How can a binder grip a surface that is partly greasy and partly charged? The site on this target, a PARP-type domain-containing protein from a Candidatus Rokubacteria bacterium, sets aromatic and aliphatic side chains beside strand backbone and charged groups. A partner must cover the former without leaving the latter short of polar company.

Target sequence: MDTQALRILIRKKIRKKLDDGSLPHGSASTVWWSPGDGETCDACGMTITKGQLLMDGAARVGRGDWSVQFHVACFEVWNEERRTRKTA

The starting binder, a nanobody: EVQLVESGGGLVRAGGSLRLSCAASLRPSISSNYQMGWFRQDPGKEREFVAAIYWISGSTSYPDSVKGRFTISKDNARNAVYLQMNNLKPEDTAVYYCAVLALDRETNEYNVYWGQGTQVTVSS

Predicted complex (target, then binder):
């Protein structure tokens, strides 16, 4: 699967998760880079390896806190989609 | 406005060295506690992590493919990062991008900002 096709699939998955509430619509209150260590990306479900950077974010949604972990590219797609999707 | 400008790319023979620079022009609303790194990309492929520097710890991170050959450094006063690339291989041929992760206090949002890229070509 080429890179463009993969990006489209990741975007569709993120849209579904925004719509069903699995990913937050609000911005993260803190975000930092970390080296990956085998974490599961909250957007695409694939592993964030030691050769990759982890976007580690904390967000407050309503009365609770959220912790999210993304690949860098997945964070960017989530940021784009959450700004334009208002139905969830 | 946020603008990242890479420089220092070019053509070099295998075994040679290059030093990339990235100058960041950040608007005043960008928090001073930003993080910077370098990525590279071949046509039709995803961007690949190359080097990162973490502000809180000051530590650096590299994938195995460049570890021991590449060194990231920063100059906070100039809002700049550098990538020293030694013992270059043809496999290192790519467009190299500077990136910044930063909070914009006006929007209260974190974003990743990218430069335009600089070509590095390593010939046999």
């Amino acid at each position: 699967m080429d890179t463009q096709a993969l990006r489209i699939l990741i975007r569709k998955k993120i849209r579904k998760k925004l719509d069903d509430g699995s990913l937050p619509h609000g911005s993260a209150s803190t975000v930092w880079w970390s080296p990956g260590d085998g974490e599961t990306c909250d957007a695409c479900g694939m592993t964030i390896t030691k050769g990759q950077l982890l976007m580690d974010g904390a967000a407050r949604v309503g009365r609770g806190d959220w912790s999210v972990q993304f690949h860098v590219a997945c964070f960017e797609v989530w940021n784009e989609e959450r700004r334009t999707r208002k139905t969830a | 406005e946020v603008q990242l400008v890479e420089s220092g790319g070019g053509l070099v023979r295998a075994g040679g060295s290059l030093r990339l620079s990235c100058a960041a022009s950040l608007r005043p609303s960008i928090s001073s506690n930003y993080q910077m790194g370098w990525f590279r990309q071949d046509p039709g492929k995803e961007r690949e992590f190359v080097a990162a520097i973490y502000w809180i710890s000051g530590s650096t991170s590299y994938p195995d493919s460049v570890k021991g050959r590449f060194t990231i450094s920063k100059d906070n006063a100039r809002n700049a990062v550098y990538l020293q690339m030694n013992n270059l291989k043809p496999e290192d041929t790519a467009v190299y991008y500077c990136a910044v992760l930063a909070l914009d206090r006006e929007t209260n949002e974190y974003n990743v900002y990218w430069g335009q890229g600089t070509q590095v070509t390593v010939s046999s």

Residues are numbered sequentially along each chain, not by an antibody scheme. Structures and outcomes alike are computed, with changes in binding read from how a predictive model rates each interface. Every design edits the binder and is compared with the template, the best design so far.

## Design 1

Q: What does V112→P do in CDR3?

A: Predicted binding is reduced. Valine rests against target F75, and proline touches both F75 and E76. The contacts do not explain the drop, though proline may constrain the backbone awkwardly.

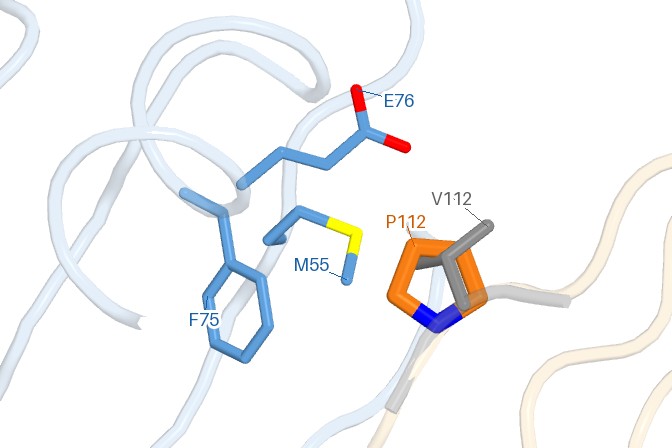
V112→P near target M55, F75 and E76, with the old side chain gray, the new one orange and target residues blue. Throughout, dashed lines are the polar contacts of just the one model drawn; the text goes by what most predictions agree on, which may be fewer bonds.

## Design 2

Q: How does S57→G/L101→T fare, in CDR2 and CDR3?

A: The predicted effect is positive, and this becomes the template. Leucine lay against target V31, W32, W33 and M55; threonine gives up W32 but hydrogen-bonds to W33. Position 57 has no steady contact either way. Binder Y54 gains a hydrogen bond to the target's W33 backbone, and binder N108 bonds to target R60. Neither edit can be credited alone.

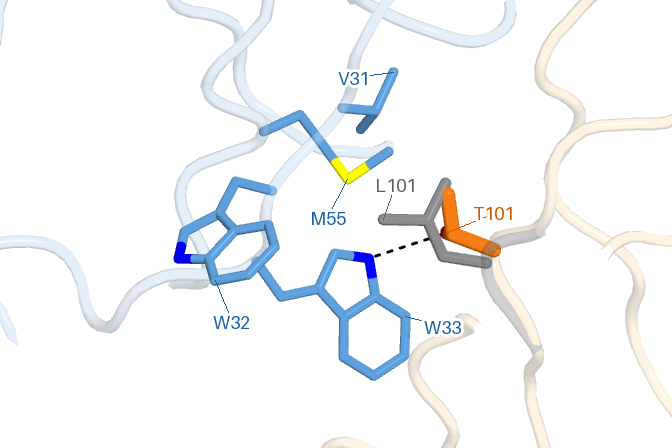
L101→T beside target V31, W32, W33 and M55.

## Design 3

Q: What happens when Y110→A removes a ring from CDR3?

A: The edit is predicted to be damaging. Tyrosine lies along target A28 to V31, and its backbone bonds to target N79. Alanine gains a backbone bond with A28 but loses S29 and N79, while binder T101 and N111 also lose hydrogen bonds. The ring may help seat the loop.

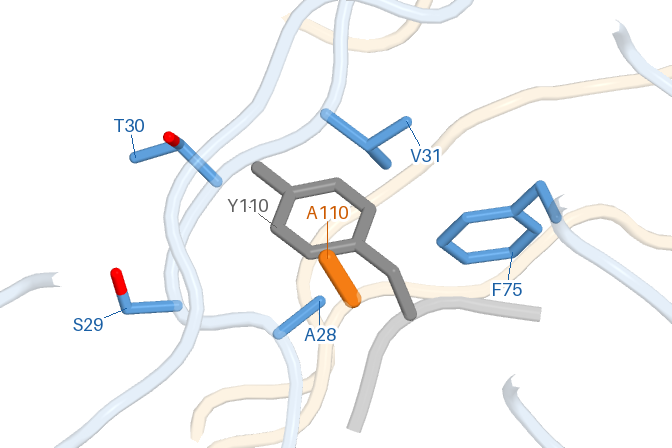
Y110→A with target A28 to V31 and F75.

## Design 4

Q: What about G37→D/Y54→F/N108→P, one edit in each CDR?

A: Predicted binding is sharply reduced, and the model cannot place the binder with confidence. In the template, G37 grazes target W33, Y54 bonds to that residue's backbone, and N108 bonds to target R60. A charge beside tryptophan or a proline in the loop could be costly, but the causes cannot be separated.

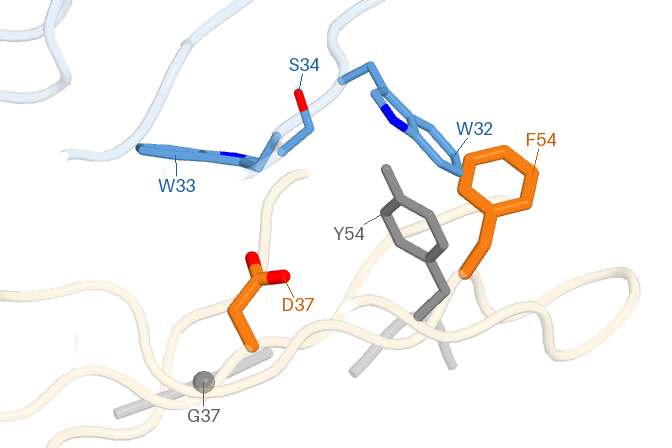
Y54→F and G37→D near target W32, W33 and S34.

## Design 5

Q: How do the CDR3 neighbours V100→D/T101→F perform?

A: The predicted effect is strongly negative. Aspartate, like valine, only brushes target W33. Phenylalanine keeps target W33 and M55 but loses V31 and threonine's hydrogen bond, and binder N108 releases target R60. The new charge, the bulk or both may be responsible.

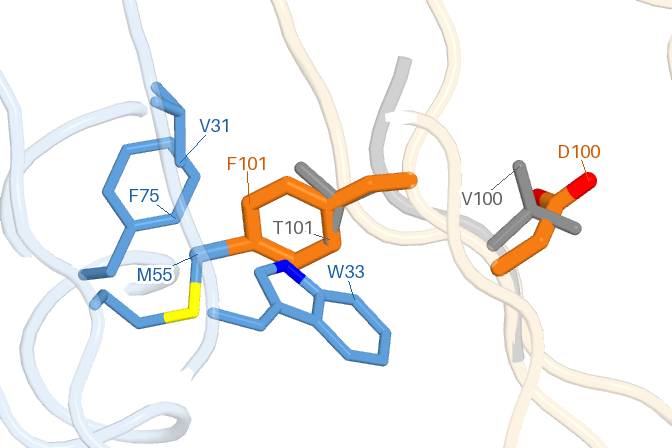
T101→F and V100→D near target V31, W33, M55 and F75.

## Design 6

Q: What follows from Q35→F/T101→W/N108→Y, adding rings to CDR1 and CDR3?

A: The combination is predicted to be severely damaging, and no reliable binding arrangement emerges. All three original residues made hydrogen bonds: Q35 and T101 to target W33, and N108 to target R60. Crowding and lost polar partners are both plausible causes.

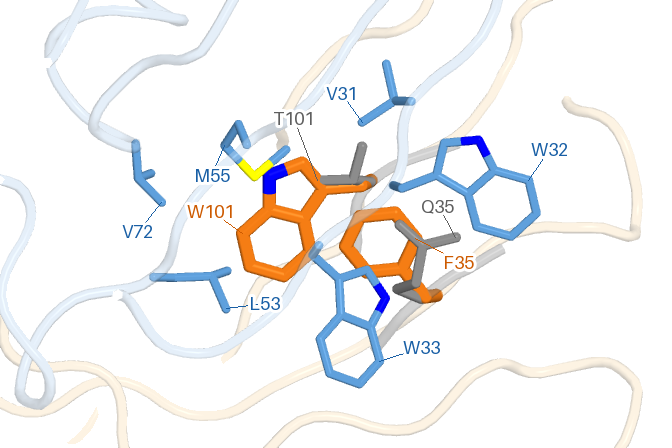
T101→W and Q35→F with target V31 to W33, L53, M55 and V72.

## Design 7

Q: Where does A52→I/T101→L/V112→I, in CDR2 and CDR3, lead?

A: Predicted binding is improved, and all three edits enter the template. I52 adds target L53 to alanine's contact with W33. The restored L101 trades a hydrogen bond for contact with target W32, and I112 reaches target M55 as well as F75 and E76. Together they probably fill the hydrophobic surface better, although the binder's framework loses touch with target V72.

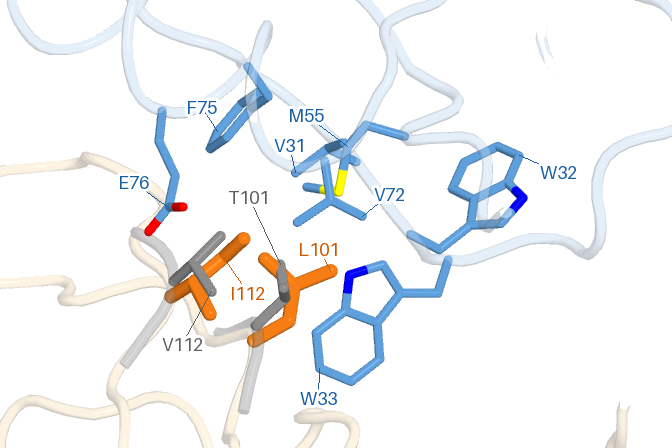
T101→L and V112→I among target V31 to W33, M55, V72, F75 and E76.

## Design 8

Q: What does N108→F do in CDR3?

A: Predicted binding is unchanged, so the template stays. The side-chain hydrogen bond to target R60 disappears while the backbone one survives, suggesting that asparagine's amide is dispensable.

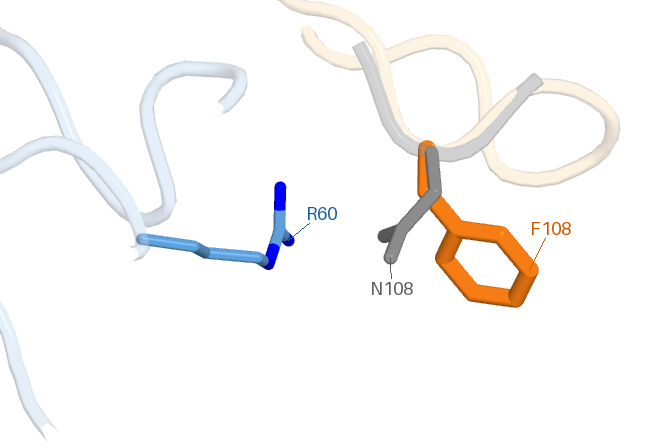
N108→F beside target R60.

## Design 9

Q: And I52→P/N108→D, in CDR2 and CDR3?

A: The predicted effect is negative. Aspartate forms a salt bridge with target R60, and its backbone bond moves to target S27. Proline keeps isoleucine's partners, target W33 and L53, but binder Y54 loses its hydrogen bond to W33. Proline may distort CDR2; whatever the cause, a new salt bridge does not guarantee a gain.

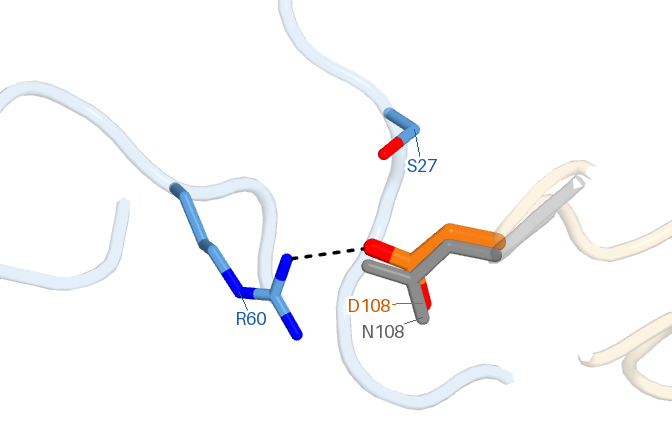
N108→D with target S27 and R60.

## Design 10

Q: What comes of A99→G in CDR3?

A: It is predicted to be tolerated, without displacing the template. Both residues make only glancing contact with target W33, so the methyl group probably contributes little.

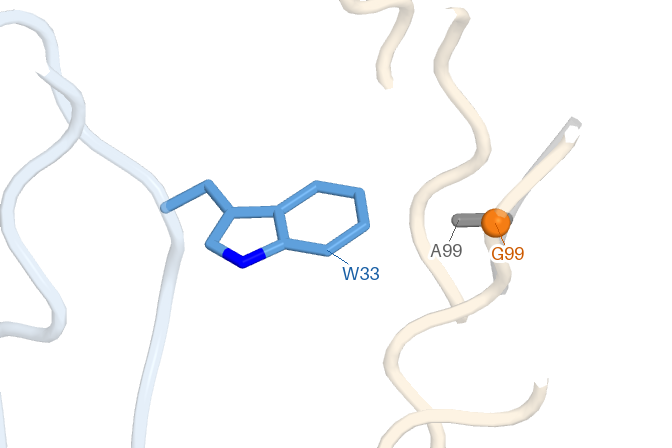
A99→G near target W33.

## Design 11

Q: How does Y110→G affect the design?

A: Predicted binding is reduced. Glycine makes a backbone bond with target A28 but loses tyrosine's packing along A28 to V31 and the bond to target N79. Binder N108 also lets go of target R60. Again, the side chain seems to support the surrounding loop.

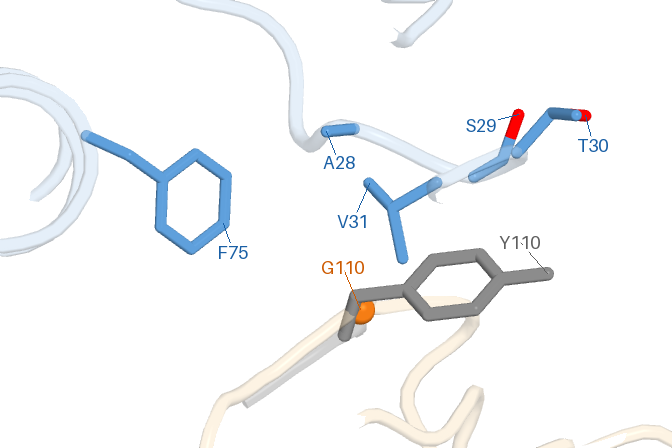
Y110→G with target A28 to V31 and F75.

## Design 12

Q: What is the result of Y54→R/I112→V, in CDR2 and CDR3?

A: The predicted effect is neutral, and neither edit is kept. Arginine loses tyrosine's bond to the target's W33 backbone and only skims W32 and W33. Valine touches W33 instead of target M55, F75 and E76. Both positions seem to allow some latitude, unless the edits offset each other.

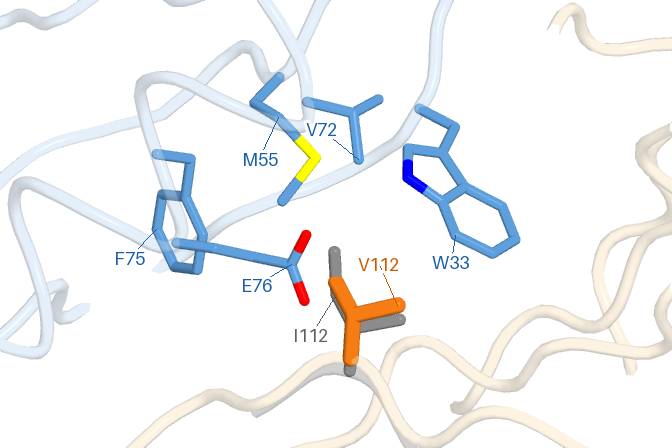
I112→V near target W33, M55, V72, F75 and E76.

## Design 13

Q: What if a tyrosine moves from CDR3 to CDR2, as in S61→Y/Y110→A?

A: Predicted binding is about unchanged, and the template stands. Y61 settles against target P35, which serine hardly reached. A110 packs only against target V31, but its backbone bonds to target A28 and N79. Since Y110→A was costly alone on an earlier template, Y61 may be compensating.

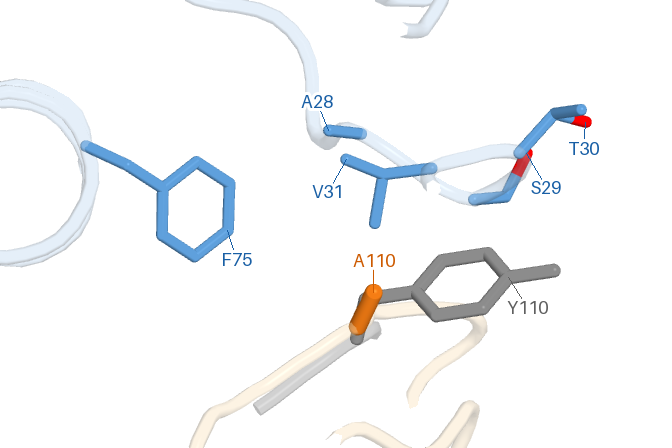
Y110→A with target A28 to V31 and F75.

## Design 14

Q: How does I52→L/L101→Y/Y110→F turn out, in CDR2 and CDR3?

A: The predicted effect is heavily negative. L52 keeps isoleucine's partners, and Y101 adds target F75 to leucine's. F110, however, retains only target S29 and T30, losing A28, V31 and N79. Every design with a ring at 101 has fared badly, which suggests crowding, though each carried other edits.

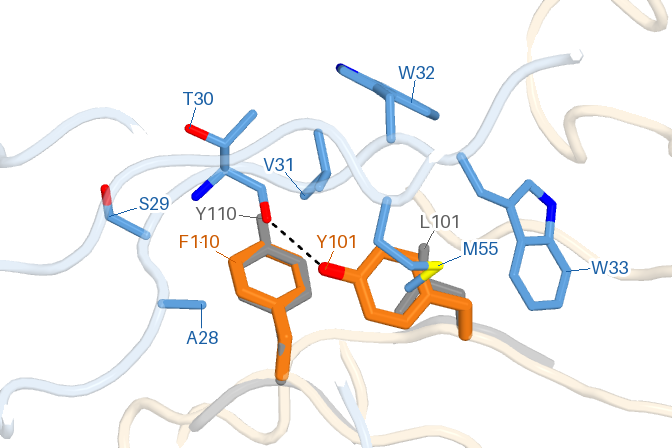
Y110→F and L101→Y along target A28 to W33 and M55.

## Design 15

Q: What do the CDR3 edits A99→F/E109→T/Y110→Q produce?

A: Predicted binding is greatly reduced. Threonine cannot maintain glutamate's salt bridges with target R82 and R83. Glutamine keeps the backbone bond to target N79 but packs only against V31. F99 merely grazes target L53, and binder F39 loses target W33. The lost charge pairing is a likely contributor, though it is not tested alone.

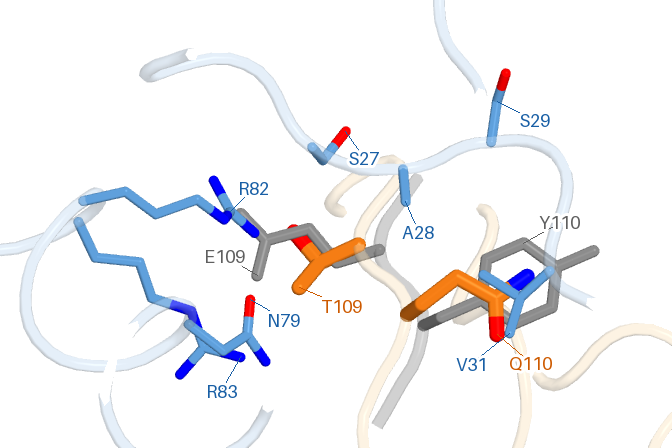
Y110→Q and E109→T near target S27 to S29, V31, N79, R82 and R83.

## Design 16

Q: What does S61→I do in CDR2?

A: It is predicted to be advantageous and joins the template. Where serine scarcely met target P35, isoleucine presses against both S34 and P35, and binder I112 gains target W33. A larger nonpolar side chain plausibly suits proline's hydrocarbon ring.

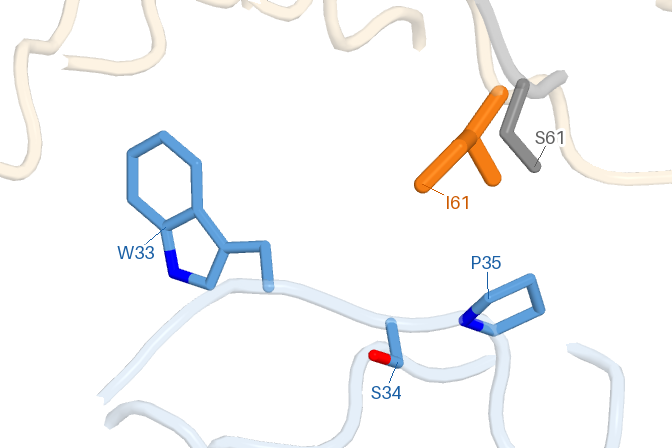
S61→I beside target W33, S34 and P35.

## Design 17

Q: What happens with Y54→F alone in CDR2?

A: The edit is predicted to be tolerated but is not adopted. Phenylalanine gives up the hydrogen bond to the target's W33 backbone and leans on W32 instead. The hydroxyl appears optional, so its removal alone is unlikely to explain design 4.

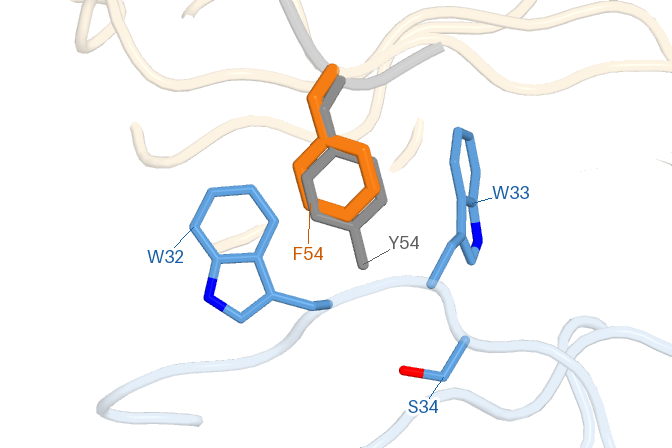
Y54→F near target W32, W33 and S34.

## Design 18

Q: How does I52→L/N111→H fare, in CDR2 and CDR3?

A: The predicted effect is negative. Leucine still contacts target W33 and L53, but histidine loses asparagine's hydrogen bonds to target N79 and R83. Those bonds are the more visible explanation, although leucine's different shape may also matter.

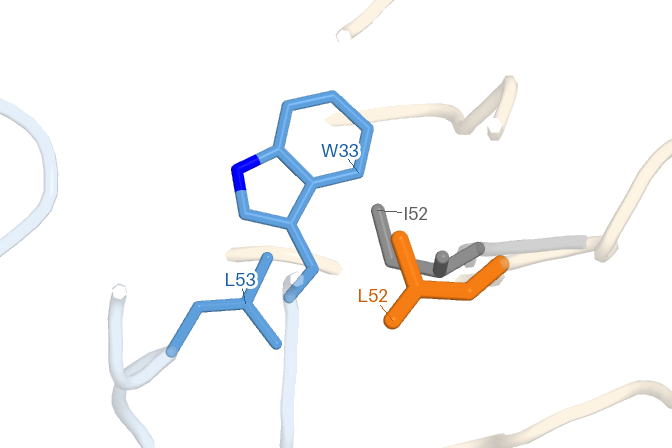
I52→L against target W33 and L53.

## What the target favors

Design 16 is the best overall, with a confidently modelled interface and predicted binding greatly improved over the start. It carries A52→I/S57→G/S61→I/V112→I.

Its sequence: EVQLVESGGGLVRAGGSLRLSCAASLRPSISSNYQMGWFRQDPGKEREFVAIIYWIGGSTIYPDSVKGRFTISKDNARNAVYLQMNNLKPEDTAVYYCAVLALDRETNEYNIYWGQGTQVTVSS

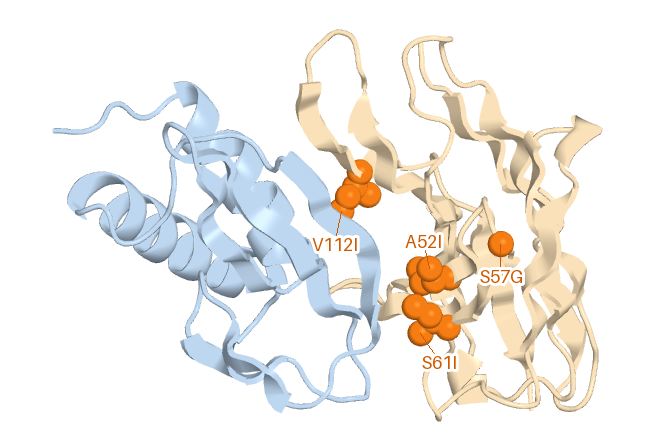
The final complex, with the target pale blue, the binder pale orange and side chains that differ from the start as orange spheres.

The predictions favor surrounding target W33 and nearby L53, M55 and F75 with medium-sized aliphatic side chains at binder positions 52, 101 and 112, supported by binder Q35, F39 and F49. Isoleucine at binder position 61 extends this cover to target S34 and P35, and is the only gain traced to a single edit.

They also favor binder Y110 along target A28 to V31, and polar partners for the adjoining helix: binder E109 for target R82 and R83, N111 for N79 and R83, and W114, never varied, for E76. Binder positions 54 and 108 can give up their side-chain hydrogen bonds at little predicted cost.

On single-edit evidence, the predictions argue against proline at binder position 112 and against shrinking Y110. Less certainly, because those edits came in groups, they discourage rings at 101, aspartate at 37 or 100, proline at 52 or 108, and removing the polar contacts of Q35, E109 or N111.